Researcher: The target is a signal transduction histidine kinase dimerisation/phosphoacceptor domain-containing protein from the Terrabacteria group: MGVSRSTLVHDIRNQLSAMSMLVTLLERTELPDDVSEHLSLAGTGFRSVLDEPDLATTSHHDLNSALSAFLQGLEALETEQISDELGQLCQEAVSRVPSARETWAELAH

The starting antibody Fv, with its heavy (HC) and light (LC) chains each numbered sequentially: VH: EVQLVQSGAEVKKPGSSVKVSCKASGYSLINDLISWVRQAPGQGLEWMGEIVVIFNLKYYAQKFQGRVTITADESTSTAYMELSSLRSEDTAVYYCARIPPGSGGELNYWGQGTLVTVSS VL: NFMLTQPHSVSESPGKTVTISCTRSSGSITSSDVQWYQQRPGSAPTTVIYRDSERPSGVPDRFSGSIDSSSNSASLTISGLKTEDEADYYCQSYDKRSYEIVFGGGTKLTVL

In silico complex, binder last:
């Protein structure tokens, strides 16, 4: 269980980067306003977190707020509005949110 | 420091192909969207296509569909753009540019450009 | 596909303000974010505005972006013009129907 801080930072940055790129792809689709609003909040939050190379000063509310907005956007999304490939990526991303929250909790304290 | 370094200038004959490389240094390419944009002498910017490296998703401008191929090699952190059936109108500077995670969809870093000259 | 139309050139004196327009030909300008790029001769473009109105780090606050839904256009405004602002400027958006990035034709800014 002794995972170094640098490994945890690397892992969470990769997960958030994949989620952020998925937000970018979803924003390229015609979506309902409420879905688009949630995704925009998530993207802004992910950028705020990812702009810091070591996550040392990342606010505790920024990451959790971004993940919550991301889940809310994906929950409101209807899979008929996107390609099967994007749909599969969305399902995989949702399944990884609990792990991202755990890794963040470990980094924060 | 983040850099996109492109391959050198090329002179090509009509009907041939060109493959331009774009190497990321200082970071891993896996988390990027890499776009290719060209600019003919004295003209504006023209988008050609892109690859979403982490998902291996590719999108091409309709104008170049069938002539352009975009790929990435994660092990070397290098993206490639190949344009076939070259004509004199394809003479341009070819840029790679990235949309990193969290950027909001902007092309926020550009390579230095690769001049491709197509002459008979 | 839609087009983004910019004036071919604009000019203004140092210290003054210039606005460069970017008009979308079909569909709404608000459908996708608008970016603005500055390109000096012999160099690759650099971002001055993204997401309609956001400035990247290092870009002075005299650069601002805005959207006007009624004219279906975006605008780049540069106040307190400096001679180093002389460059070509491009707007860029995304066409969700064709899945393409679309650039405007470019505007040459001359600072007299």
């Amino acid at each position: 269980m002794g995972v170094s801080r640098s490994t945890l930072v690397h892992d969470i940055r990769n997960q958030l980067s994949a989620m952020s790129m998925l937000v970018t792809l979803l924003e390229r689709t015609e979506l309902p306003d409420d879905v688009s609003e949630h995704l925009s909040l998530a993207g802004t939050g992910f950028r705020s977190v990812l702009d810091e190379p070591d996550l040392a000063t990342t606010s505790h509310h920024d990451l959790n707020s971004a993940l919550s907005a991301f889940l809310q956007g994906l929950e409101a999304l209807e899979t008929e509005q996107i390609s099967d490939e994007l749909g599969q990526l969305c399902q995989e991303a949702v399944s990884r949110v609990p792990s991202a929250r755990e890794t963040w909790a470990e980094l924060a304290h | 420091e983040v850099q996109l370094v492109q391959s050198g200038a090329e002179v090509k004959k009509p009907g041939s192909s060109v493959k331009v490389s774009c190497k990321a240094s200082g970071y891993s390419l896996i988390n990027d969207l890499i776009s290719w944009v060209r600019q003919a002498p004295g003209q504006g910017l023209e988008w050609m296509g892109e690859i979403v490296v982490i998902f291996n998703l590719k999108y091409y401008a309709q104008k170049f569909q069938g002539r352009v191929t975009i790929t990435a090699d994660e092990s070397t952190s290098t993206a490639y753009m190949e344009l076939s059936s070259l004509r004199s109108e394809d003479t341009a500077v070819y840029y790679c540019a990235r949309i990193p995670p969290g950027s909001g969809g902007e092309l926020n870093y550009w390579g230095q450009g690769t001049l491709v000259t197509v002459s008979s | 596909n839609f087009m983004l139309t910019q004036p071919h050139s604009v000019s203004e004196s140092p210290g003054k303000t210039v606005t460069i327009s970017c008009t979308r030909s079909s569909g709404s300008i608000t459908s996708s974010d608008v970016q603005w790029y500055q390109q000096r001769p012999g160099s690759a473009p650099t971002t001055v505005i993204y997401r309609d109105s956001e400035r990247p780090s290092g870009v002075p606050d005299r650069f601002s972006g805005s959207i006007d839904s009624s004219s279906n256009s975006a605008s780049l405004t540069i106040s307190g013009l400096k001679t180093e602002d002389e460059a070509d400027y491009y707007c860029q958006s995304y066409d969700k129907r064709s899945y393409e990035i679309v650039f405007g034709g470019g505007t040459k800014l001359t600072v007299l």

Modeller: Every structure and outcome here is a computed prediction, with no laboratory measurement behind it.

Researcher: The first mutant has threonine in place of HC Val52, histidine in place of LC Ser31 and leucine in place of LC Lys96. On the target, the valine touches Met21 and Leu25, the serine hydrogen-bonds to Glu30, and the lysine bonds to Glu27's backbone while lying along Arg28 to Glu30. Is it worth synthesizing for tighter binding?

Modeller: No, it is predicted to bind worse, so the starting design remains the parent. The Leu25 contact and both hydrogen bonds disappear, as does HC Glu106's salt bridge to target Arg47. Lost polar pairings may be responsible, but no single mutation can be blamed.

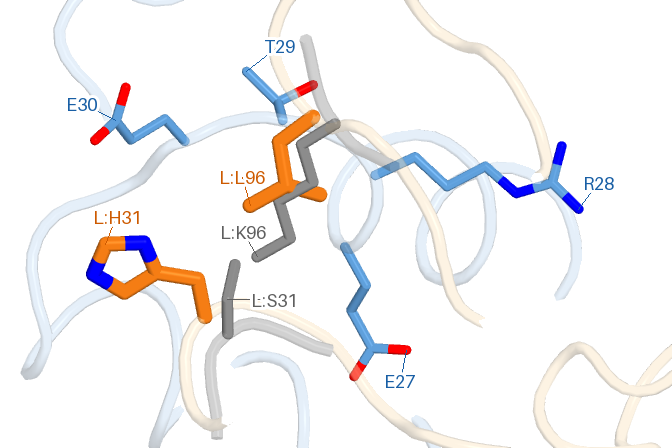
Leucine in place of LC Lys96 and histidine in place of LC Ser31, with old side chains gray, new ones orange and target Glu27 to Glu30 blue. The close-ups each come from a single predicted structure, whose polar contacts are dashed; only those that persist from model to model count as bonds in the text.

Researcher: HC Phe55 rests against target Met21, Leu22, Leu25 and Leu89. What is the effect of leucine in its place?

Modeller: None, as predicted. Leucine keeps only Leu89, while HC Ile54 picks up target Met21, so neighbours may compensate.

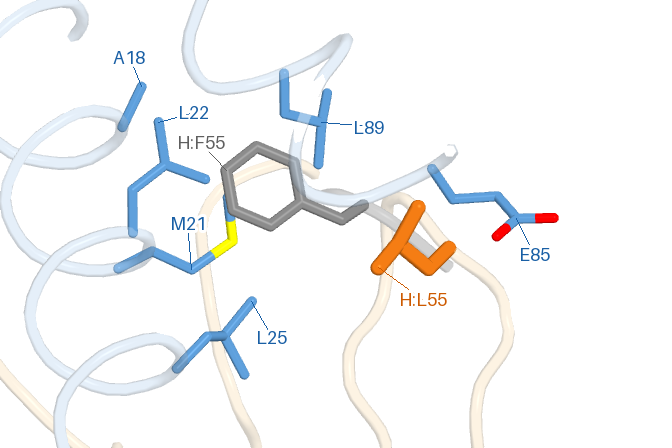
Leucine in place of HC Phe55, with target Met21, Leu22, Leu25 and Leu89.

Researcher: My budget only covers improvements. Does isoleucine in place of that same Phe55 qualify?

Modeller: It doesn't; modelled binding is flat. Isoleucine merely grazes target Glu85 and Leu89, which suggests the ring is dispensable despite its broad contact.

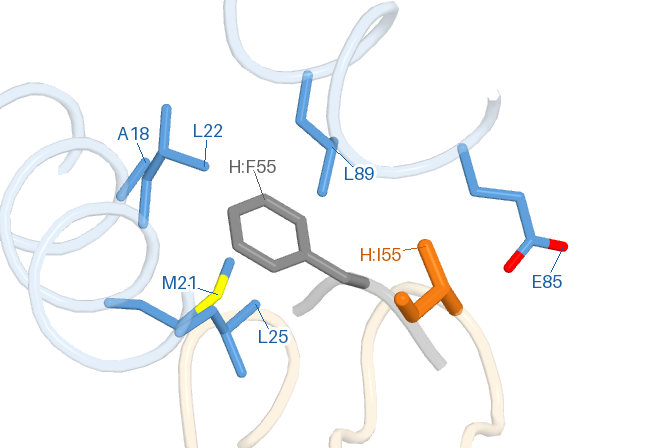
Isoleucine in place of HC Phe55, with target Met21, Glu85 and Leu89.

Researcher: HC Glu50 forms a salt bridge with target Arg28. Would arginine in its place change binding?

Modeller: Yes, it is predicted to be far weaker. No reliable bound arrangement emerges, probably because an attraction becomes a repulsion between positive charges.

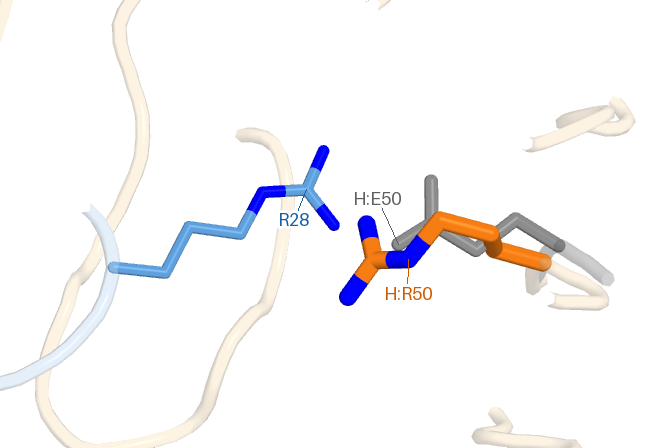
Arginine in place of HC Glu50, laid onto the parent's pose, with target Arg28.

Researcher: Take leucine in place of HC Pro100, which brushes target Met21. Which binds more tightly, mutant or parent?

Modeller: The parent is expected to. Leucine reaches target Arg47, but HC Gly102 loses its backbone hydrogen bond to target Ser20, and HC Asn31 leaves target Ser17. Proline's rigid ring may help shape CDR-H3.

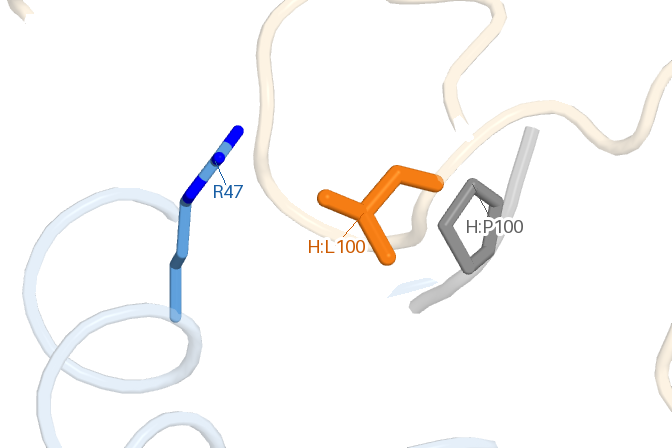
Leucine in place of HC Pro100, with target Arg47.

Researcher: At those same positions, how do arginine in place of HC Glu50 and asparagine in place of HC Pro100 together affect the favourability of binding?

Modeller: Its computed favourability falls steeply, leaving no trustworthy pose. The charge reversal does that alone, so asparagine's effect cannot be read.

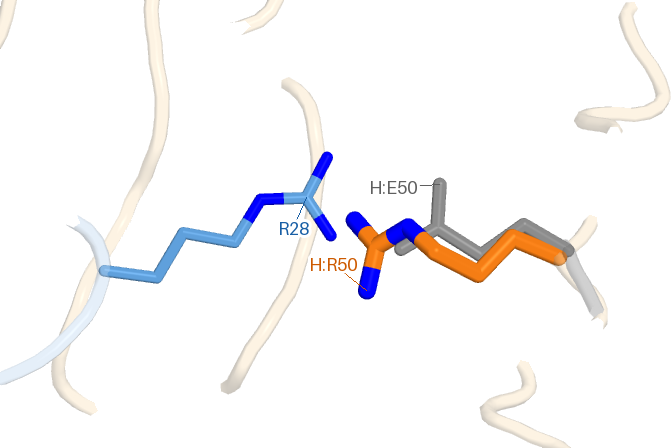
Arginine in place of HC Glu50 in the double mutant, laid onto the parent's pose, with target Arg28.

Researcher: HC Leu33 contacts target Met21, and LC Tyr94 lies against target Arg28. Is a mutant with glutamate in place of each worth making?

Modeller: No, predicted binding is much worse, and its placement is uncertain. A charge beside the greasy methionine could be costly, as could removing the ring from Arg28.

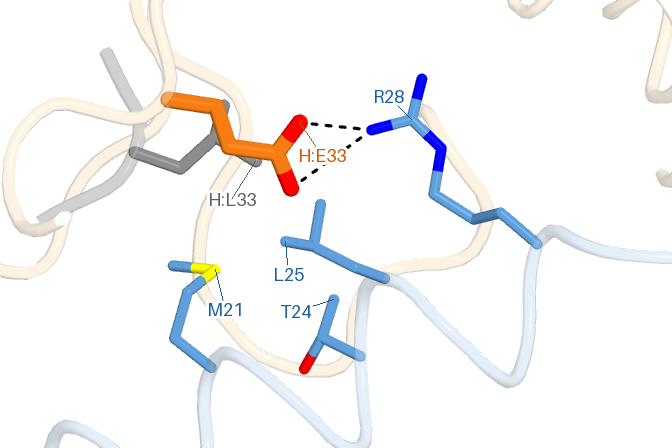
Glutamate in place of HC Leu33, with target Met21, Thr24, Leu25 and Arg28.

Researcher: Consider serine in place of HC Asn31, threonine in place of HC Ile54 and isoleucine in place of HC Phe55. The originals touch target Ser17, Ala18 and the Met21 patch, respectively. A verdict on the consequence?

Modeller: None is predicted. Serine makes no lasting contact, and the others only skim target Met21 and Leu89. This edge of the interface seems forgiving.

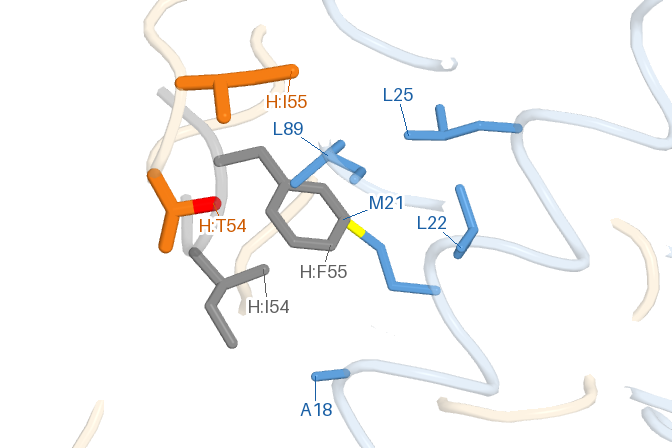
Isoleucine in place of HC Phe55 and threonine in place of HC Ile54, with target Ala18, Met21 and Leu89.

Researcher: On that same surface, do leucine in place of HC Asn31, phenylalanine in place of HC Leu33 and isoleucine in place of HC Phe55 earn a share of my budget?

Modeller: They don't; expected binding stays level. Leu31 touches target Ser17 and Ala18, and Phe33 spans target Met21, Thr24, Leu25 and Arg28. However, Ile55 hardly engages, and hydrogen bonds to target Ser20 and Glu27 vanish, so gains and losses may cancel.

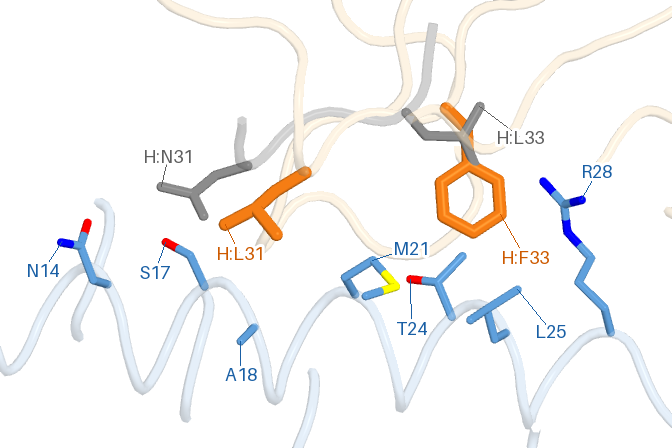
Phenylalanine in place of HC Leu33 and leucine in place of HC Asn31, with target Ser17, Ala18, Met21 and Arg28.

Researcher: LC Tyr94 and Lys96 both meet target Arg28. Would aspartate in place of Tyr94 and glutamate in place of Lys96 make any difference?

Modeller: Yes, modelled binding is much weaker, with no dependable pose. Acids might seem natural partners for arginine, but nearby negative charge apparently cannot replace the original packing.

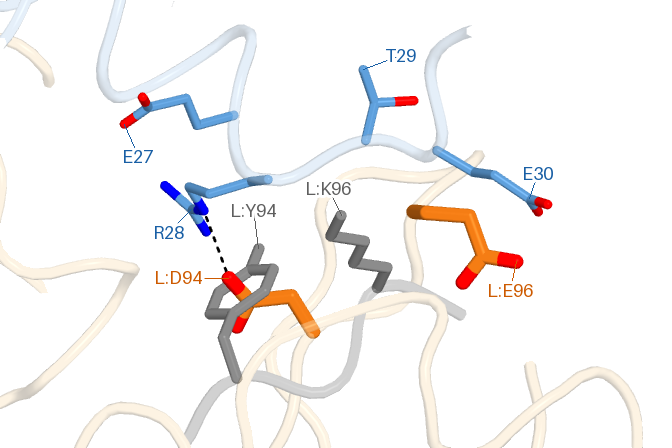
Aspartate in place of LC Tyr94 and glutamate in place of LC Lys96, with target Glu27 to Glu30.

Researcher: Compare the parent with asparagine in place of HC Phe55, on the target's hydrophobic patch. Which holds tighter?

Modeller: Neither; the predictions look equivalent. Asparagine just brushes target Leu89, and HC Ile54 again takes up target Met21. Even a small polar residue appears acceptable here.

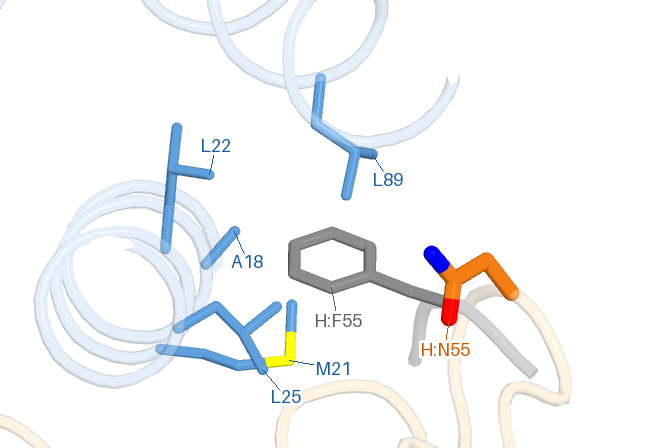
Asparagine in place of HC Phe55, with target Met21, Leu22, Leu25 and Leu89.

Researcher: HC Leu57 lightly touches target Leu25, Glu85 and Leu89. What does histidine in its place do to the thermodynamics?

Modeller: Binding is computed to become less favourable. Histidine finds no stable partner, so leucine's light nonpolar contact may matter. Contacts with target Met21 and Ser20 also go, but those same losses are tolerated with leucine at HC 55.

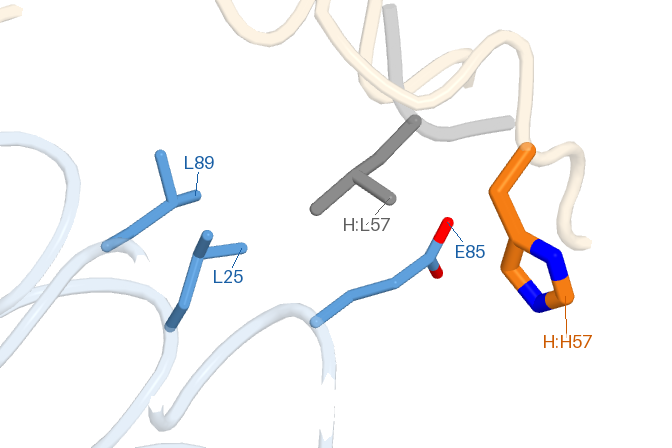
Histidine in place of HC Leu57, with target Leu25, Glu85 and Leu89.

Researcher: Back beside target Arg28, should I synthesize lysine in place of LC Tyr94 with histidine in place of LC Lys96?

Modeller: No, it is expected to bind far worse, and no convincing complex appears. Lysine could repel Arg28, though loss of the tyrosine is the thread shared with the acidic mutants.

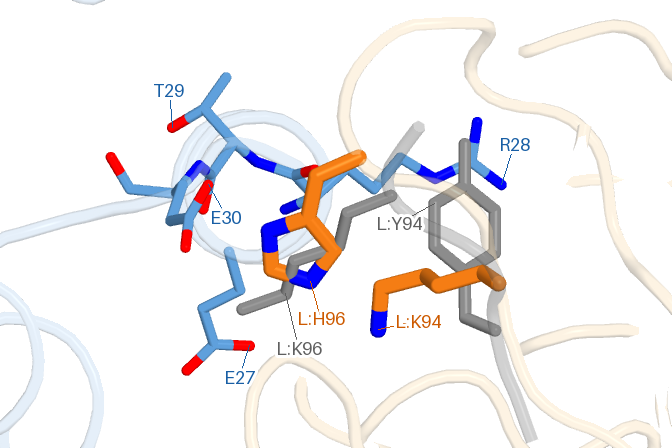
Lysine in place of LC Tyr94 and histidine in place of LC Lys96, with target Glu27 to Glu30.

Researcher: Take threonine in place of HC Ile99 and arginine in place of LC Ile101. Both isoleucines graze target Arg28, and the HC one also grazes Met21. Your prediction?

Modeller: Improvement. This mutant becomes the parent, although its contacts don't explain why. Threonine only skims Met21, the new arginine puts positive charge near Arg28, and LC Arg51 loses its salt bridge to target Glu27.

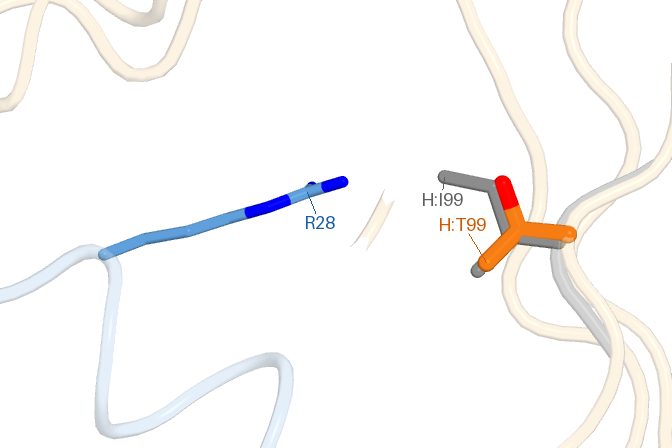
Threonine in place of HC Ile99, with target Arg28.

Researcher: Does tyrosine in place of that LC Arg101, next to target Arg28, qualify for my budget?

Modeller: It qualifies; predicted binding rises, and the mutation is carried forward. Tyrosine hydrogen-bonds to Arg28, plausibly turning a repulsion into an attraction. HC Ile54 and Pro101 also settle against target Met21, and HC Gly102's backbone bonds to target Thr24, while contacts with target Asn14 and Ser17 are lost.

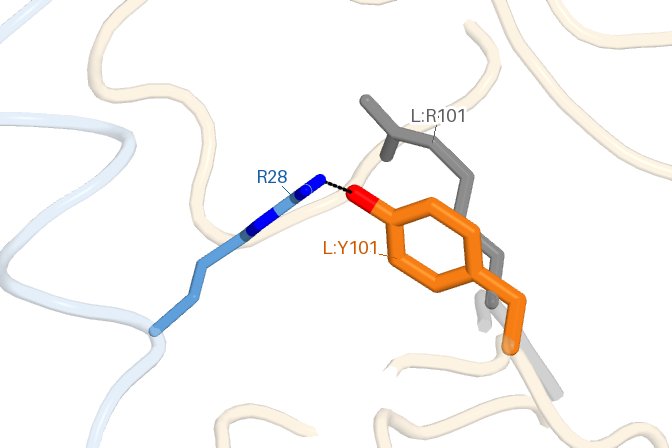
Tyrosine in place of LC Arg101, with target Arg28.

Researcher: Consider tyrosine in place of HC Phe55, glycine in place of LC Tyr94 and leucine in place of LC Lys96. In this parent, Phe55 covers the hydrophobic patch, Tyr94 both touches and hydrogen-bonds to target Arg28, and Lys96 lines target Arg28 to Glu30. Would it bind differently?

Modeller: Yes, far more weakly by prediction, so the parent stays. The pose shifts: Tyr55 bonds to target Ala18's backbone, Leu96 meets target Thr29, Ile82, Ser83 and Leu86, and Gly94 holds nothing consistently. Losing the ring beside Arg28 is again a likely contributor.

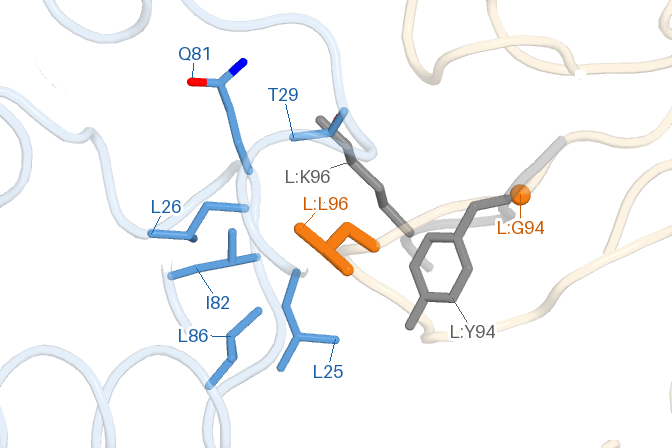
Leucine in place of LC Lys96 and glycine in place of LC Tyr94, with the parent laid onto the new pose beside target Thr29, Ile82 and Leu86.

Researcher: Now take glutamine in place of HC Pro101, serine in place of HC Gly105 and lysine in place of LC Tyr99. Only the proline has a steady partner, target Met21. Which binds tighter, mutant or parent?

Modeller: The mutant is predicted to, and its mutations are kept. Glutamine hydrogen-bonds to target Ser20 and the backbone of Ser17 while still touching Met21. Ser105 brushes target Arg28, LC Tyr101 now leans on that arginine, and Lys99 has no persistent contact. Glutamine's fit to the partly polar helix is a plausible cause, but it is not tested alone.

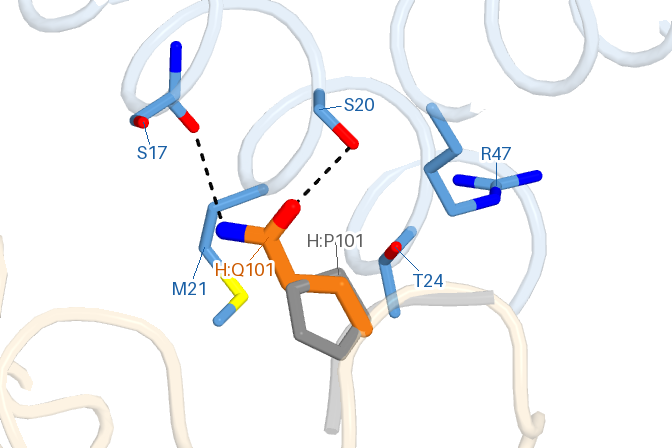
Glutamine in place of HC Pro101, with target Ser17, Ser20 and Met21.

Researcher: Which design ranks highest overall?

Modeller: That one, predicted to bind far better than the start. It carries HC Thr99, Gln101 and Ser105 with LC Lys99 and Tyr101: VH: EVQLVQSGAEVKKPGSSVKVSCKASGYSLINDLISWVRQAPGQGLEWMGEIVVIFNLKYYAQKFQGRVTITADESTSTAYMELSSLRSEDTAVYYCARTPQGSGSELNYWGQGTLVTVSS VL: NFMLTQPHSVSESPGKTVTISCTRSSGSITSSDVQWYQQRPGSAPTTVIYRDSERPSGVPDRFSGSIDSSSNSASLTISGLKTEDEADYYCQSYDKRSKEYVFGGGTKLTVL

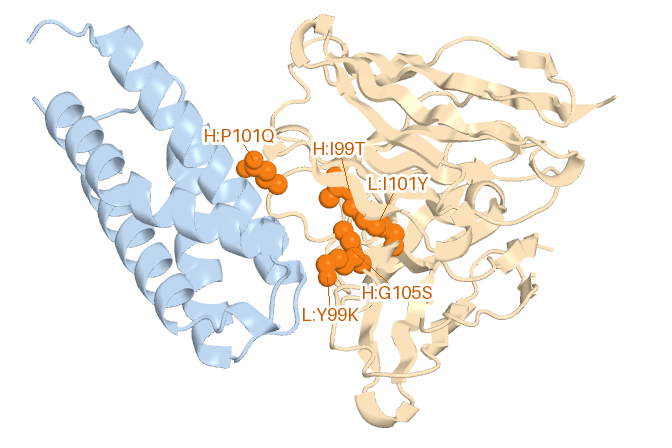
The whole final complex, with the target pale blue, the binder pale orange and side chains that differ from the start as orange spheres.

Researcher: What does this target want from a binder?

Modeller: The predictions favor surrounding target Arg28 with an acid at HC 50 and tyrosines at LC 94 and 101, combining a salt bridge, aromatic packing and hydrogen bonding. LC Lys96 lays its long side chain along the adjoining target loop.

Around target Met21 and Leu25, they favor nonpolar residues at HC 33 and 52, with HC Gln101 bonding to nearby Ser17 and Ser20. These preferences, like those at LC 94 and 96, rest on combined mutations. Single mutations support keeping HC Pro100 and Leu57 despite their light contacts in the starting design, whereas HC 55 touches a broad patch yet accepts smaller side chains.

They argue against positive charge at HC 50 and, less directly, against an acid at HC 33 or any loss of the ring at LC 94.